# Antibody variants against a ribonuclease R winged-helix domain protein

The target is a ribonuclease R winged-helix domain-containing protein, and the sequence used may represent a single domain. An antibody Fv is modelled against a largely helical site that mixes aromatic and charged side chains and extends into a loop and nearby strands.

Target sequence: MDNLISNQILELINSSDEPLETKEIEEKIKDKIKHETVTRTKIFYRLNNLRGEGLIKGKFIGSGKGVWVWWGSKLFDKEIKQ

Starting Fv: VH: QVELVQSGAEVKKPGESLKISCKGSGYTFTSLPLGWVRQAPGKGLEWMGIIWPRRSNTRYSPSFQGQVTISADKSISTAYLQWSSLKASDTAMYYCATQPKDDPAYDYWGQGTLVTVSS VL: DIALTQPASVSGSPGQSITISCTGTSSFDISDNDVSWYQQHPGKAPKLMIYDTSSRASGVSNRFSGSKSGNTASLTISGLQAEDEADYYCSSLDDTTPSTVFGGGTKLTVL

The two are predicted to dock like this:
């Protein structure tokens, strides 16, 4: 189960041509997996771990009231603007 | 079984440097993030920061950013917490703890390292 | 400031049930966040009791239960025993900084 969820998140982000917000990732993963234990906290935790492992990048956009955006290998060499 | 063993108690003077350690065993050290938690005497738990040992990426609580350095030597499965110049207010118990892959709760804790900073 | 508010102390008699609350703020709302709970006896490291809001950690008695309603999480201890006398901390992941947040702690006294 753990590897399935993290692999699905990584596949989603790496296949995307644009950065994704945490909420977008959560919605798409809940649609794919349909598992009661997939929560906002667990999705964000897995995103932070993937970022900590260097497998994806993430940036908090906005001042105070903002959102995290995440992007993968397709976009590593691009400059991500606000 | 995850086991975290911390270095022994320290008695230091203000202005001195210090590096305390947390050695992990019973798991692949690079597979789990490791956090540091402070507890001043008679006070609550304060999260200081976390390290992902494989690439040594770190994150700090805003309260501790610039105050301490978190590092790891993955060749000996050891994480570190260090100060360049100790203050009396750094007197506290310091714990290391791990998070599992699937939850941000800290399920395994070291025994703690008491750091006393006084003149 | 502390983003998770707990009562400073609670007390109960052996055999009773007690509940310890953990409330977020308007700026740190835990309605959609998982909450964990830790027990700490004097001189000892914290011990994880509840994770995922209501799941008991391995080896934890079923006398301990967790729940959440809106912006308030609760730890309930039924059948109080002397060894339950300890400090209790709630915790949640802040997804803006990001960081782990602990509540201020609650001292449980068993009378």
């Amino acid at each position: 189960m753990d590897n399935l969820i993290s692999n699905q998140i990584l596949e989603l982000i790496n296949s995307s041509d644009e950065p994704l917000e945490t909420k977008e990732i959560e919605e798409k993963i809940k649609d794919k997996i349909k598992h009661e234990t997939v929560t906002r906290t667990k999705i964000f935790y897995r995103l932070n771990n993937l970022r900590g492992e260097g497998l994806i990048k993430g940036k908090f956009i906005g001042s105070g009231k903002g959102v995290w955006v995440w992007w993968g290998s397709k976009l590593f060499d691009k400059e991500i603007k606000q | 079984q995850v086991e975290l063993v911390q270095s022994g108690a320290e008695v230091k003077k203000p202005g001195e440097s210090l590096k305390i350690s947390c050695k992990g065993s019973g798991y692949t050290f690079t597979s789990l993030p490791l956090g540091w938690v402070r507890q001043a005497p008679g006070k609550g738990l304060e999260w200081m920061g976390i390290i992902w040992p494989r690439r040594s990426n770190t994150r700090y609580s805003p309260s501790f950013q610039g105050q301490v350095t978190i590092s790891a030597d993955k060749s000996i499965s050891t994480a570190y917490l260090q100060w360049s110049s100790l203050k009396a207010s750094d007197t506290a118990m310091y714990y290391c703890a791990t998070q599992p892959k699937d939850d941000p709760a800290y399920d395994y804790w070291g025994q703690g390292t008491l750091v006393t900073v006084s003149s | 400031d502390i983003a998770l508010t707990q009562p400073a102390s609670v007390s109960g008699s052996p055999g009773q049930s007690i509940t310890i609350s953990c409330t977020g703020t308007s700026s740190f709302d835990i309605s959609d966040n998982d909450v964990s709970w830790y027990q700490q006896h004097p001189g000892k490291a914290p011990k994880l009791m509840i994770y995922d809001t209501s799941s008991r950690a391995s080896g934890v008695s079923n006398r301990f239960s967790g729940s959440k309603s809106g912006n308030t999480a609760s730890l309930t201890i039924s059948g109080l025993q002397a060894e339950d006398e300890a400090d209790y901390y709630c915790s949640s992941l802040d997804d803006t900084t990001p960081s782990t947040v602990f509540g201020g702690g609650t001292k449980l006294t068993v009378l």

All structures and outcomes are computational predictions of the interface and its quality, with no experimental support. Residues are numbered sequentially along each chain. Each variant is compared with the parent sequence, the best design up to that point, and mutations carry forward only where stated.

## Heavy-chain Pro104 to Trp

Heavy-chain Pro104, in CDR-H3, rests against target Thr41 and Tyr45. With Trp in its place, the variant ranks lower. No reliable complex is predicted, so it is only an inference that the indole is too large for this spot.

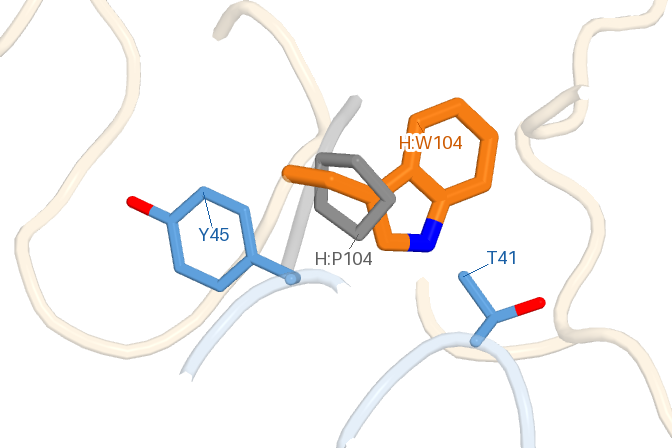
Heavy-chain Pro104 to Trp beside target Thr41 and Tyr45, with the old side chain gray, the new one orange and target residues blue. In every panel, a dashed line is a polar contact in that particular model; the text goes by what most predictions agree on, which may be fewer bonds.

## Heavy-chain Pro100 to Phe

Heavy-chain Pro100 hydrogen-bonds to target Tyr45 through its backbone. On mutation to Phe, predicted affinity falls sharply. The Fv cannot be placed with confidence, perhaps because a bulky ring disturbs the fit of CDR-H3 around the tyrosine.

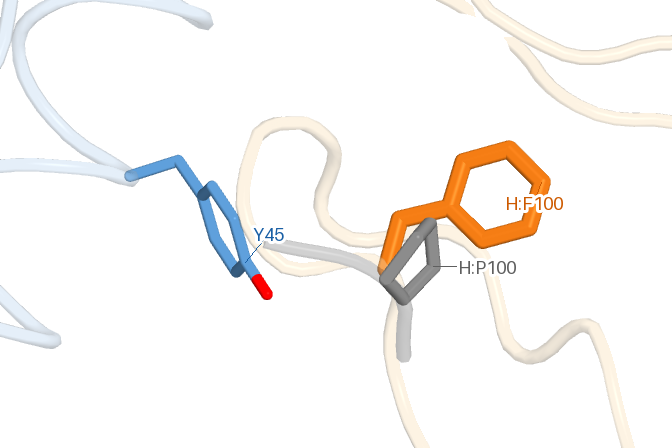
Heavy-chain Pro100 to Phe, with target Tyr45.

## Light-chain Thr96 to Met

Met replaces light-chain Thr96, a CDR-L3 residue lying against target Phe60. The ranking is essentially unchanged. Met touches the same ring, and its extra length appears to add little.

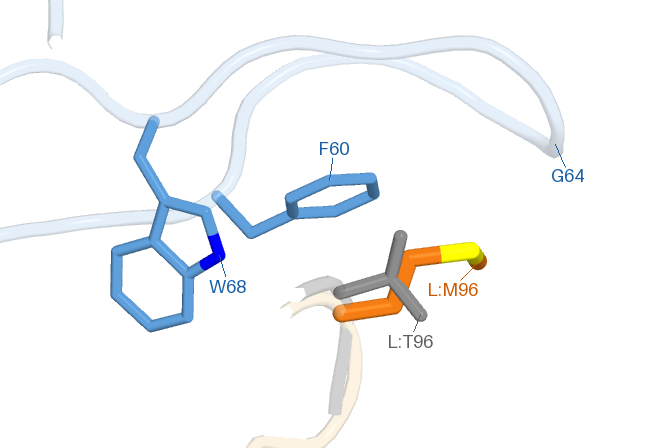
Light-chain Thr96 to Met, with target Phe60, Gly64 and Trp68.

## Heavy-chain Asp102 to Asn and Pro104 to Asp

Heavy-chain Asp102 sits against the like-charged target Asp2 and makes a backbone hydrogen bond to target Lys42, while heavy-chain Pro104 contacts target Thr41 and Tyr45. Changing them to Asn and Asp gives a variant that ranks worse. Only their packing on target Asp2 and Tyr45 survives, and target Lys42 trades its salt bridge with heavy-chain Asp103 for bridges with light-chain Asp34 and Asp52. Losing the compact, nonpolar proline may contribute, but the mutations are not separated.

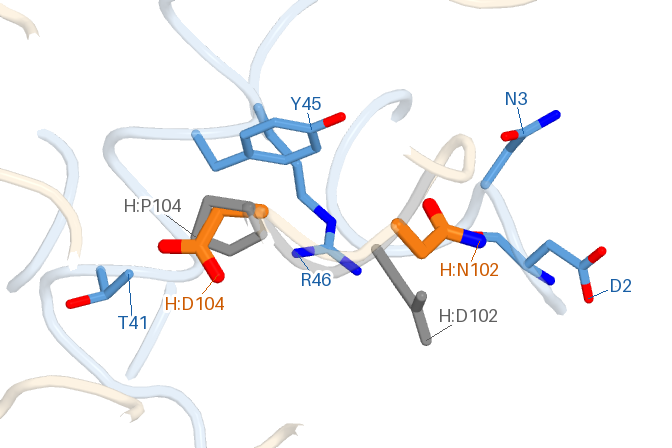
Heavy-chain Asp102 to Asn and Pro104 to Asp, with target Asp2, Thr41 and Tyr45.

## Heavy-chain Gln99 to Tyr

Heavy-chain Gln99 both packs against target Tyr45 and hydrogen-bonds to it. The Tyr variant is expected to be a much weaker binder. It yields no dependable pose; plausibly, a rigid phenol cannot fit where the slimmer amide does.

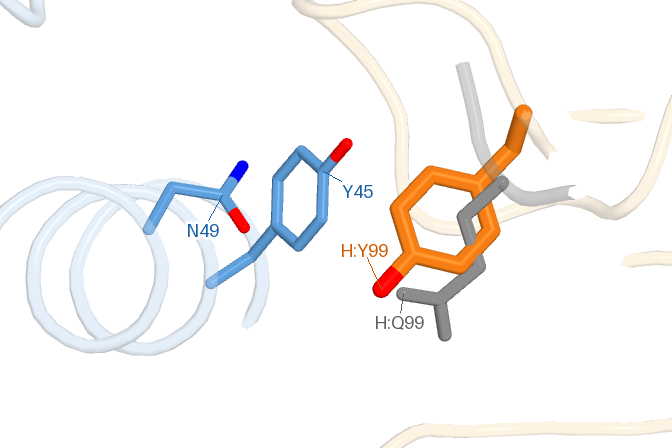
Heavy-chain Gln99 to Tyr, with target Tyr45 and Asn49.

## Heavy-chain Asp103 to Asn

Heavy-chain Asp103 forms a salt bridge with target Lys42. The neutral Asn variant ranks higher and becomes the parent sequence. Asn makes a backbone hydrogen bond to target Tyr45, while target Lys42 pairs with light-chain Asp52 and loses its bond to the heavy-chain Asp102 backbone. The charge may be dispensable because another acid can serve the lysine.

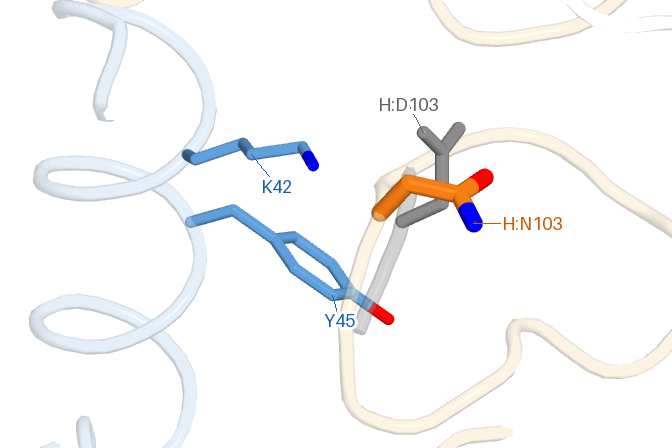
Heavy-chain Asp103 to Asn, with target Lys42 and Tyr45.

## Heavy-chain Lys101 to Ser and Asp102 to Ile

Heavy-chain Lys101 grazes target Asp2, Asn3, Tyr45, Arg46 and Asn49, and heavy-chain Asp102 adjoins target Asp2. With Ser and Ile at these positions, predicted affinity falls. Ser skims only target Tyr45, Ile lies against target Asp2, and light-chain Asp34 gains a salt bridge to target Lys42. Lost peripheral contacts or a hydrophobic group beside a carboxylate could outweigh the relief of repulsion.

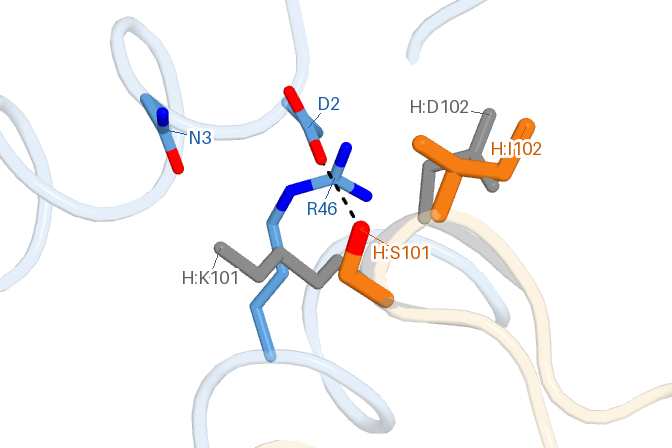
Heavy-chain Lys101 to Ser and Asp102 to Ile, with target Asp2, Asn3 and Arg46.

## Heavy-chain Thr30 to Met

Heavy-chain Thr30, in CDR-H1, has only marginal contact with target Glu53. The Met variant ranks about level with the parent sequence. Contact stays marginal, suggesting that the position is too peripheral to matter much.

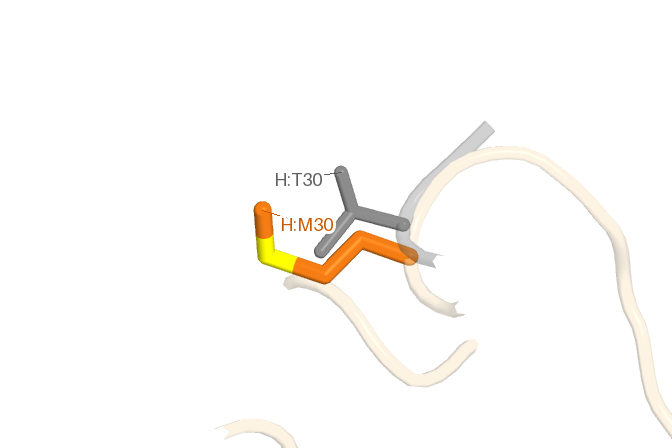
Heavy-chain Thr30 to Met, with no target residue near enough to draw.

## Heavy-chain Trp52 to Ile

In CDR-H2, heavy-chain Trp52 covers target Asn48, Asn49 and Gly52 and hydrogen-bonds to target Asn49. Ile here ranks far lower. It scarcely reaches target Gly52, and despite new bonds elsewhere, neighboring heavy-chain Arg55 and Asn57 lose contacts. The broad indole probably supports the seating of the whole loop.

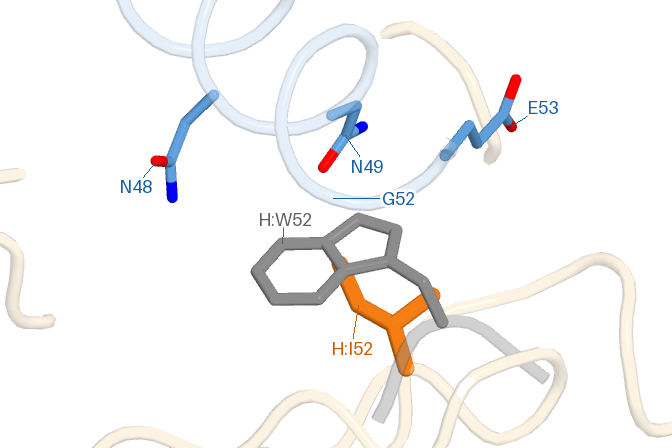
Heavy-chain Trp52 to Ile, with target Asn48, Asn49, Gly52 and Glu53.

## Light-chain Asp34 to Leu

Light-chain Asp34, in CDR-L1, touches target Thr39 and Thr41 and hydrogen-bonds to both, the latter through backbone. Predicted affinity rises with Leu, which is carried forward. Leu packs against target Thr41 and Lys42, and backbone hydrogen bonds link heavy-chain Asp102 to target Lys42 and light-chain Asp32 to target Arg40, although some packing elsewhere is lost. Leu likely suits the threonine methyl and lysine methylenes while avoiding the cost of burying a charge.

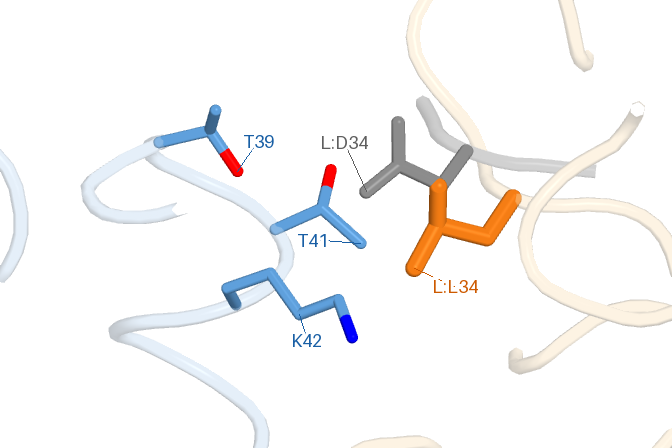
Light-chain Asp34 to Leu, with target Thr39, Thr41 and Lys42.

## Heavy-chain Asn57 to Lys

Heavy-chain Asn57 lies against target Gly52 and hydrogen-bonds to its backbone. The Lys variant is expected to be a weaker binder. The packing persists without the bond, and heavy-chain Asp102 loses its packing on target Asp2. A short amide seems better matched to this stretch of backbone.

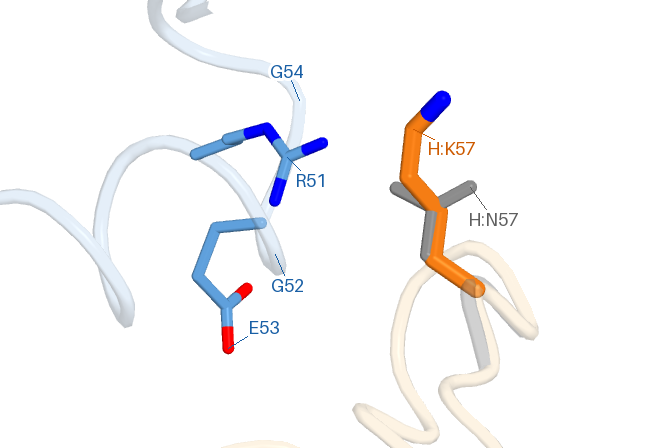
Heavy-chain Asn57 to Lys, with target Arg51, Gly52, Glu53 and Gly54.

## Heavy-chain Pro100 to Asn

Heavy-chain Pro100, with its backbone bond to target Tyr45, now becomes Asn. Predicted affinity holds roughly steady. That bond remains, heavy-chain Arg55 gains one to the target Gly54 backbone, and heavy-chain Asp102 pairs with target Arg46. This tolerance suggests that the earlier Phe suffers from its bulk more than from the absence of proline.

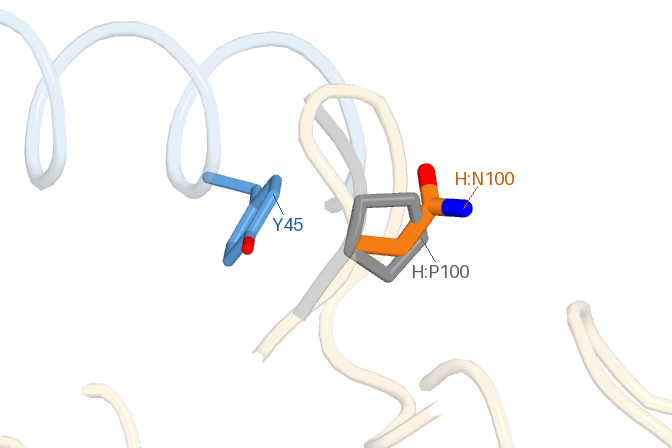
Heavy-chain Pro100 to Asn, with target Tyr45.

## Light-chain Pro98 to Ile

Light-chain Pro98 nestles against target Phe44 and Trp68. The variant with Ile ranks worse. Ile keeps both contacts and reaches target Asn48, and light-chain Thr96 adds a backbone hydrogen bond to target Trp68. These gains do not explain the result, though proline may help hold CDR-L3 in shape.

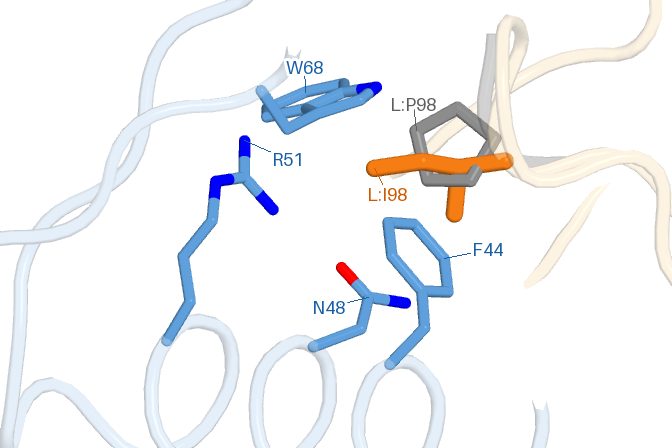
Light-chain Pro98 to Ile, with target Phe44, Asn48, Arg51 and Trp68.

## Heavy-chain Trp52 to Gln

In the current parent sequence, heavy-chain Trp52 hydrogen-bonds to target Asn49 and rests on target Gly52. Predicted affinity falls steeply with Gln. No trustworthy pose emerges, but since Gln can also donate a hydrogen bond, that ability alone appears insufficient.

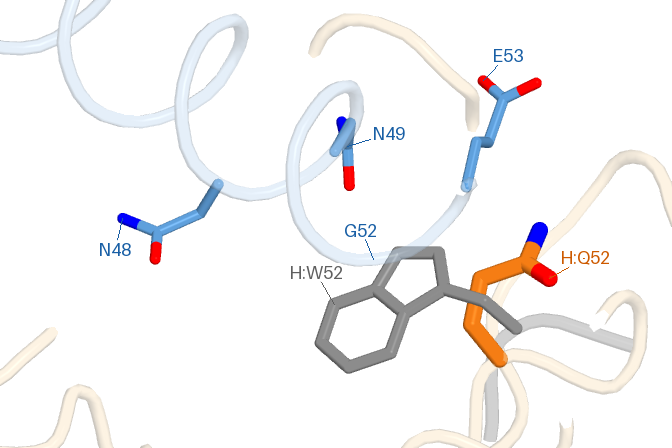
Heavy-chain Trp52 to Gln, with target Asn48, Asn49, Gly52 and Glu53.

## Heavy-chain Asn103 to Val and light-chain Asp95 to Trp

Heavy-chain Asn103 has a backbone bond to target Tyr45. Light-chain Asp95 forms a salt bridge with target Arg40, touches target Phe44 and makes a backbone bond to target Trp68. Introducing Val and Trp, respectively, leaves the ranking about the same. Val merely brushes target Lys42, while Trp exchanges the salt bridge for packing on target Thr41 and keeps the other contacts. Among other shifts, heavy-chain Gln99 loses its hydrogen bond to target Tyr45. Added packing may offset the polar losses.

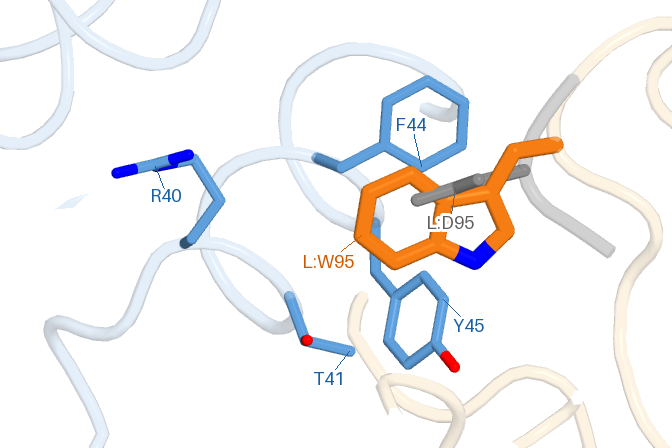
Light-chain Asp95 to Trp, with target Arg40, Thr41, Phe44 and Tyr45.

## Heavy-chain Arg59 to Asp and Lys101 to Gln

Heavy-chain Arg59 holds a positive charge near target Arg51, and heavy-chain Lys101 lightly contacts target Asn3, Tyr45, Arg46 and Asn49. With Asp and Gln in their places, the variant ranks better and both mutations are kept. Asp forms a salt bridge with target Arg51, whereas Gln remains peripheral. Turning repulsion into attraction is a plausible reason, although neither mutation is tested alone.

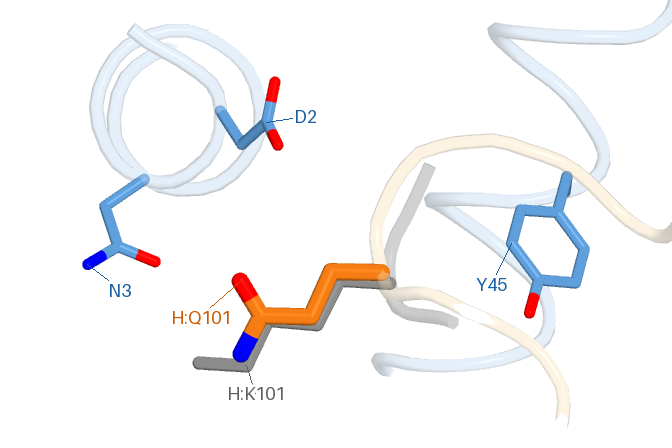
Heavy-chain Lys101 to Gln, with target Asp2, Asn3 and Tyr45.

## Heavy-chain Trp52 to Leu and light-chain Thr96 to Met

Heavy-chain Trp52 now spans target Gly52 and Glu53 while bonding to target Asn49, and light-chain Thr96 still meets target Phe60. The Leu and Met combination ranks far worse. Both new residues maintain packing, but the bond to target Asn49 disappears, as do others, including that from heavy-chain Asn57 to target Gly52. Because Met alone is neutral in an earlier parent sequence, loss of the indole is the likelier cause.

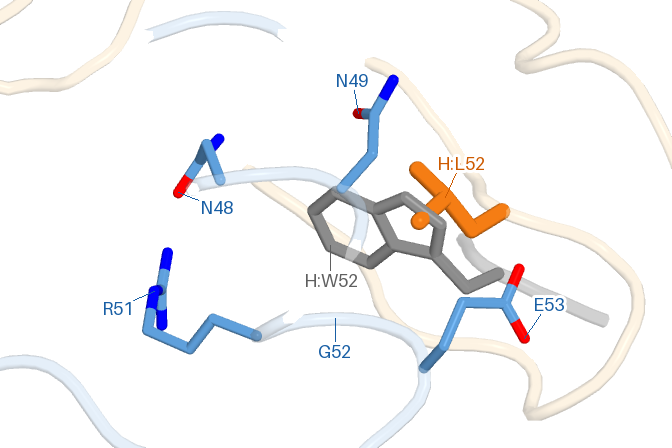
Heavy-chain Trp52 to Leu, with target Asn49, Gly52 and Glu53.

## The resulting design and the target's preferences

The best design carries heavy-chain Arg59 to Asp, Lys101 to Gln and Asp103 to Asn, plus light-chain Asp34 to Leu. It ranks far higher than the start, and its interface is predicted with confidence.

Final Fv: VH: QVELVQSGAEVKKPGESLKISCKGSGYTFTSLPLGWVRQAPGKGLEWMGIIWPRRSNTDYSPSFQGQVTISADKSISTAYLQWSSLKASDTAMYYCATQPQDNPAYDYWGQGTLVTVSS VL: DIALTQPASVSGSPGQSITISCTGTSSFDISDNLVSWYQQHPGKAPKLMIYDTSSRASGVSNRFSGSKSGNTASLTISGLQAEDEADYYCSSLDDTTPSTVFGGGTKLTVL

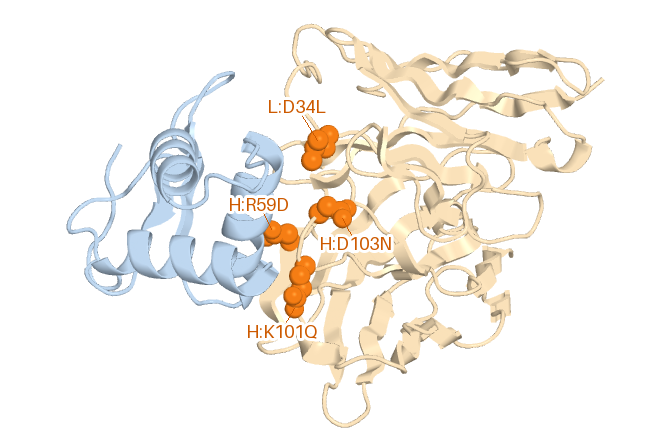
The final complex, with the target pale blue, the Fv pale orange and side chains that differ from the start as orange spheres.

In CDR-H2, the predictions strongly favor heavy-chain Trp52, which combines a flat surface over target Gly52 and Glu53 with a hydrogen bond to target Asn49. Around it, they favor a short amide at heavy-chain position 57 and complementary charges, with heavy-chain Asp59 facing target Arg51 and heavy-chain Arg54 facing target Glu53.

Target Tyr45 is best surrounded by modestly sized residues: heavy-chain Gln99, Pro or Asn at 100, neutral Asn103 and Pro104. Target Thr41 and Lys42 suit the nonpolar light-chain Leu34, with light-chain Asp52 supplying the countercharge. Target Phe44, Phe60 and Trp68 meet CDR-L3, where light-chain Pro98 is preferred to Ile.

The predictions disfavor replacing heavy-chain Trp52, placing Lys at heavy-chain position 57, and introducing large aromatics at heavy-chain positions 99, 100 or 104. Added contacts alone do not ensure higher predicted affinity.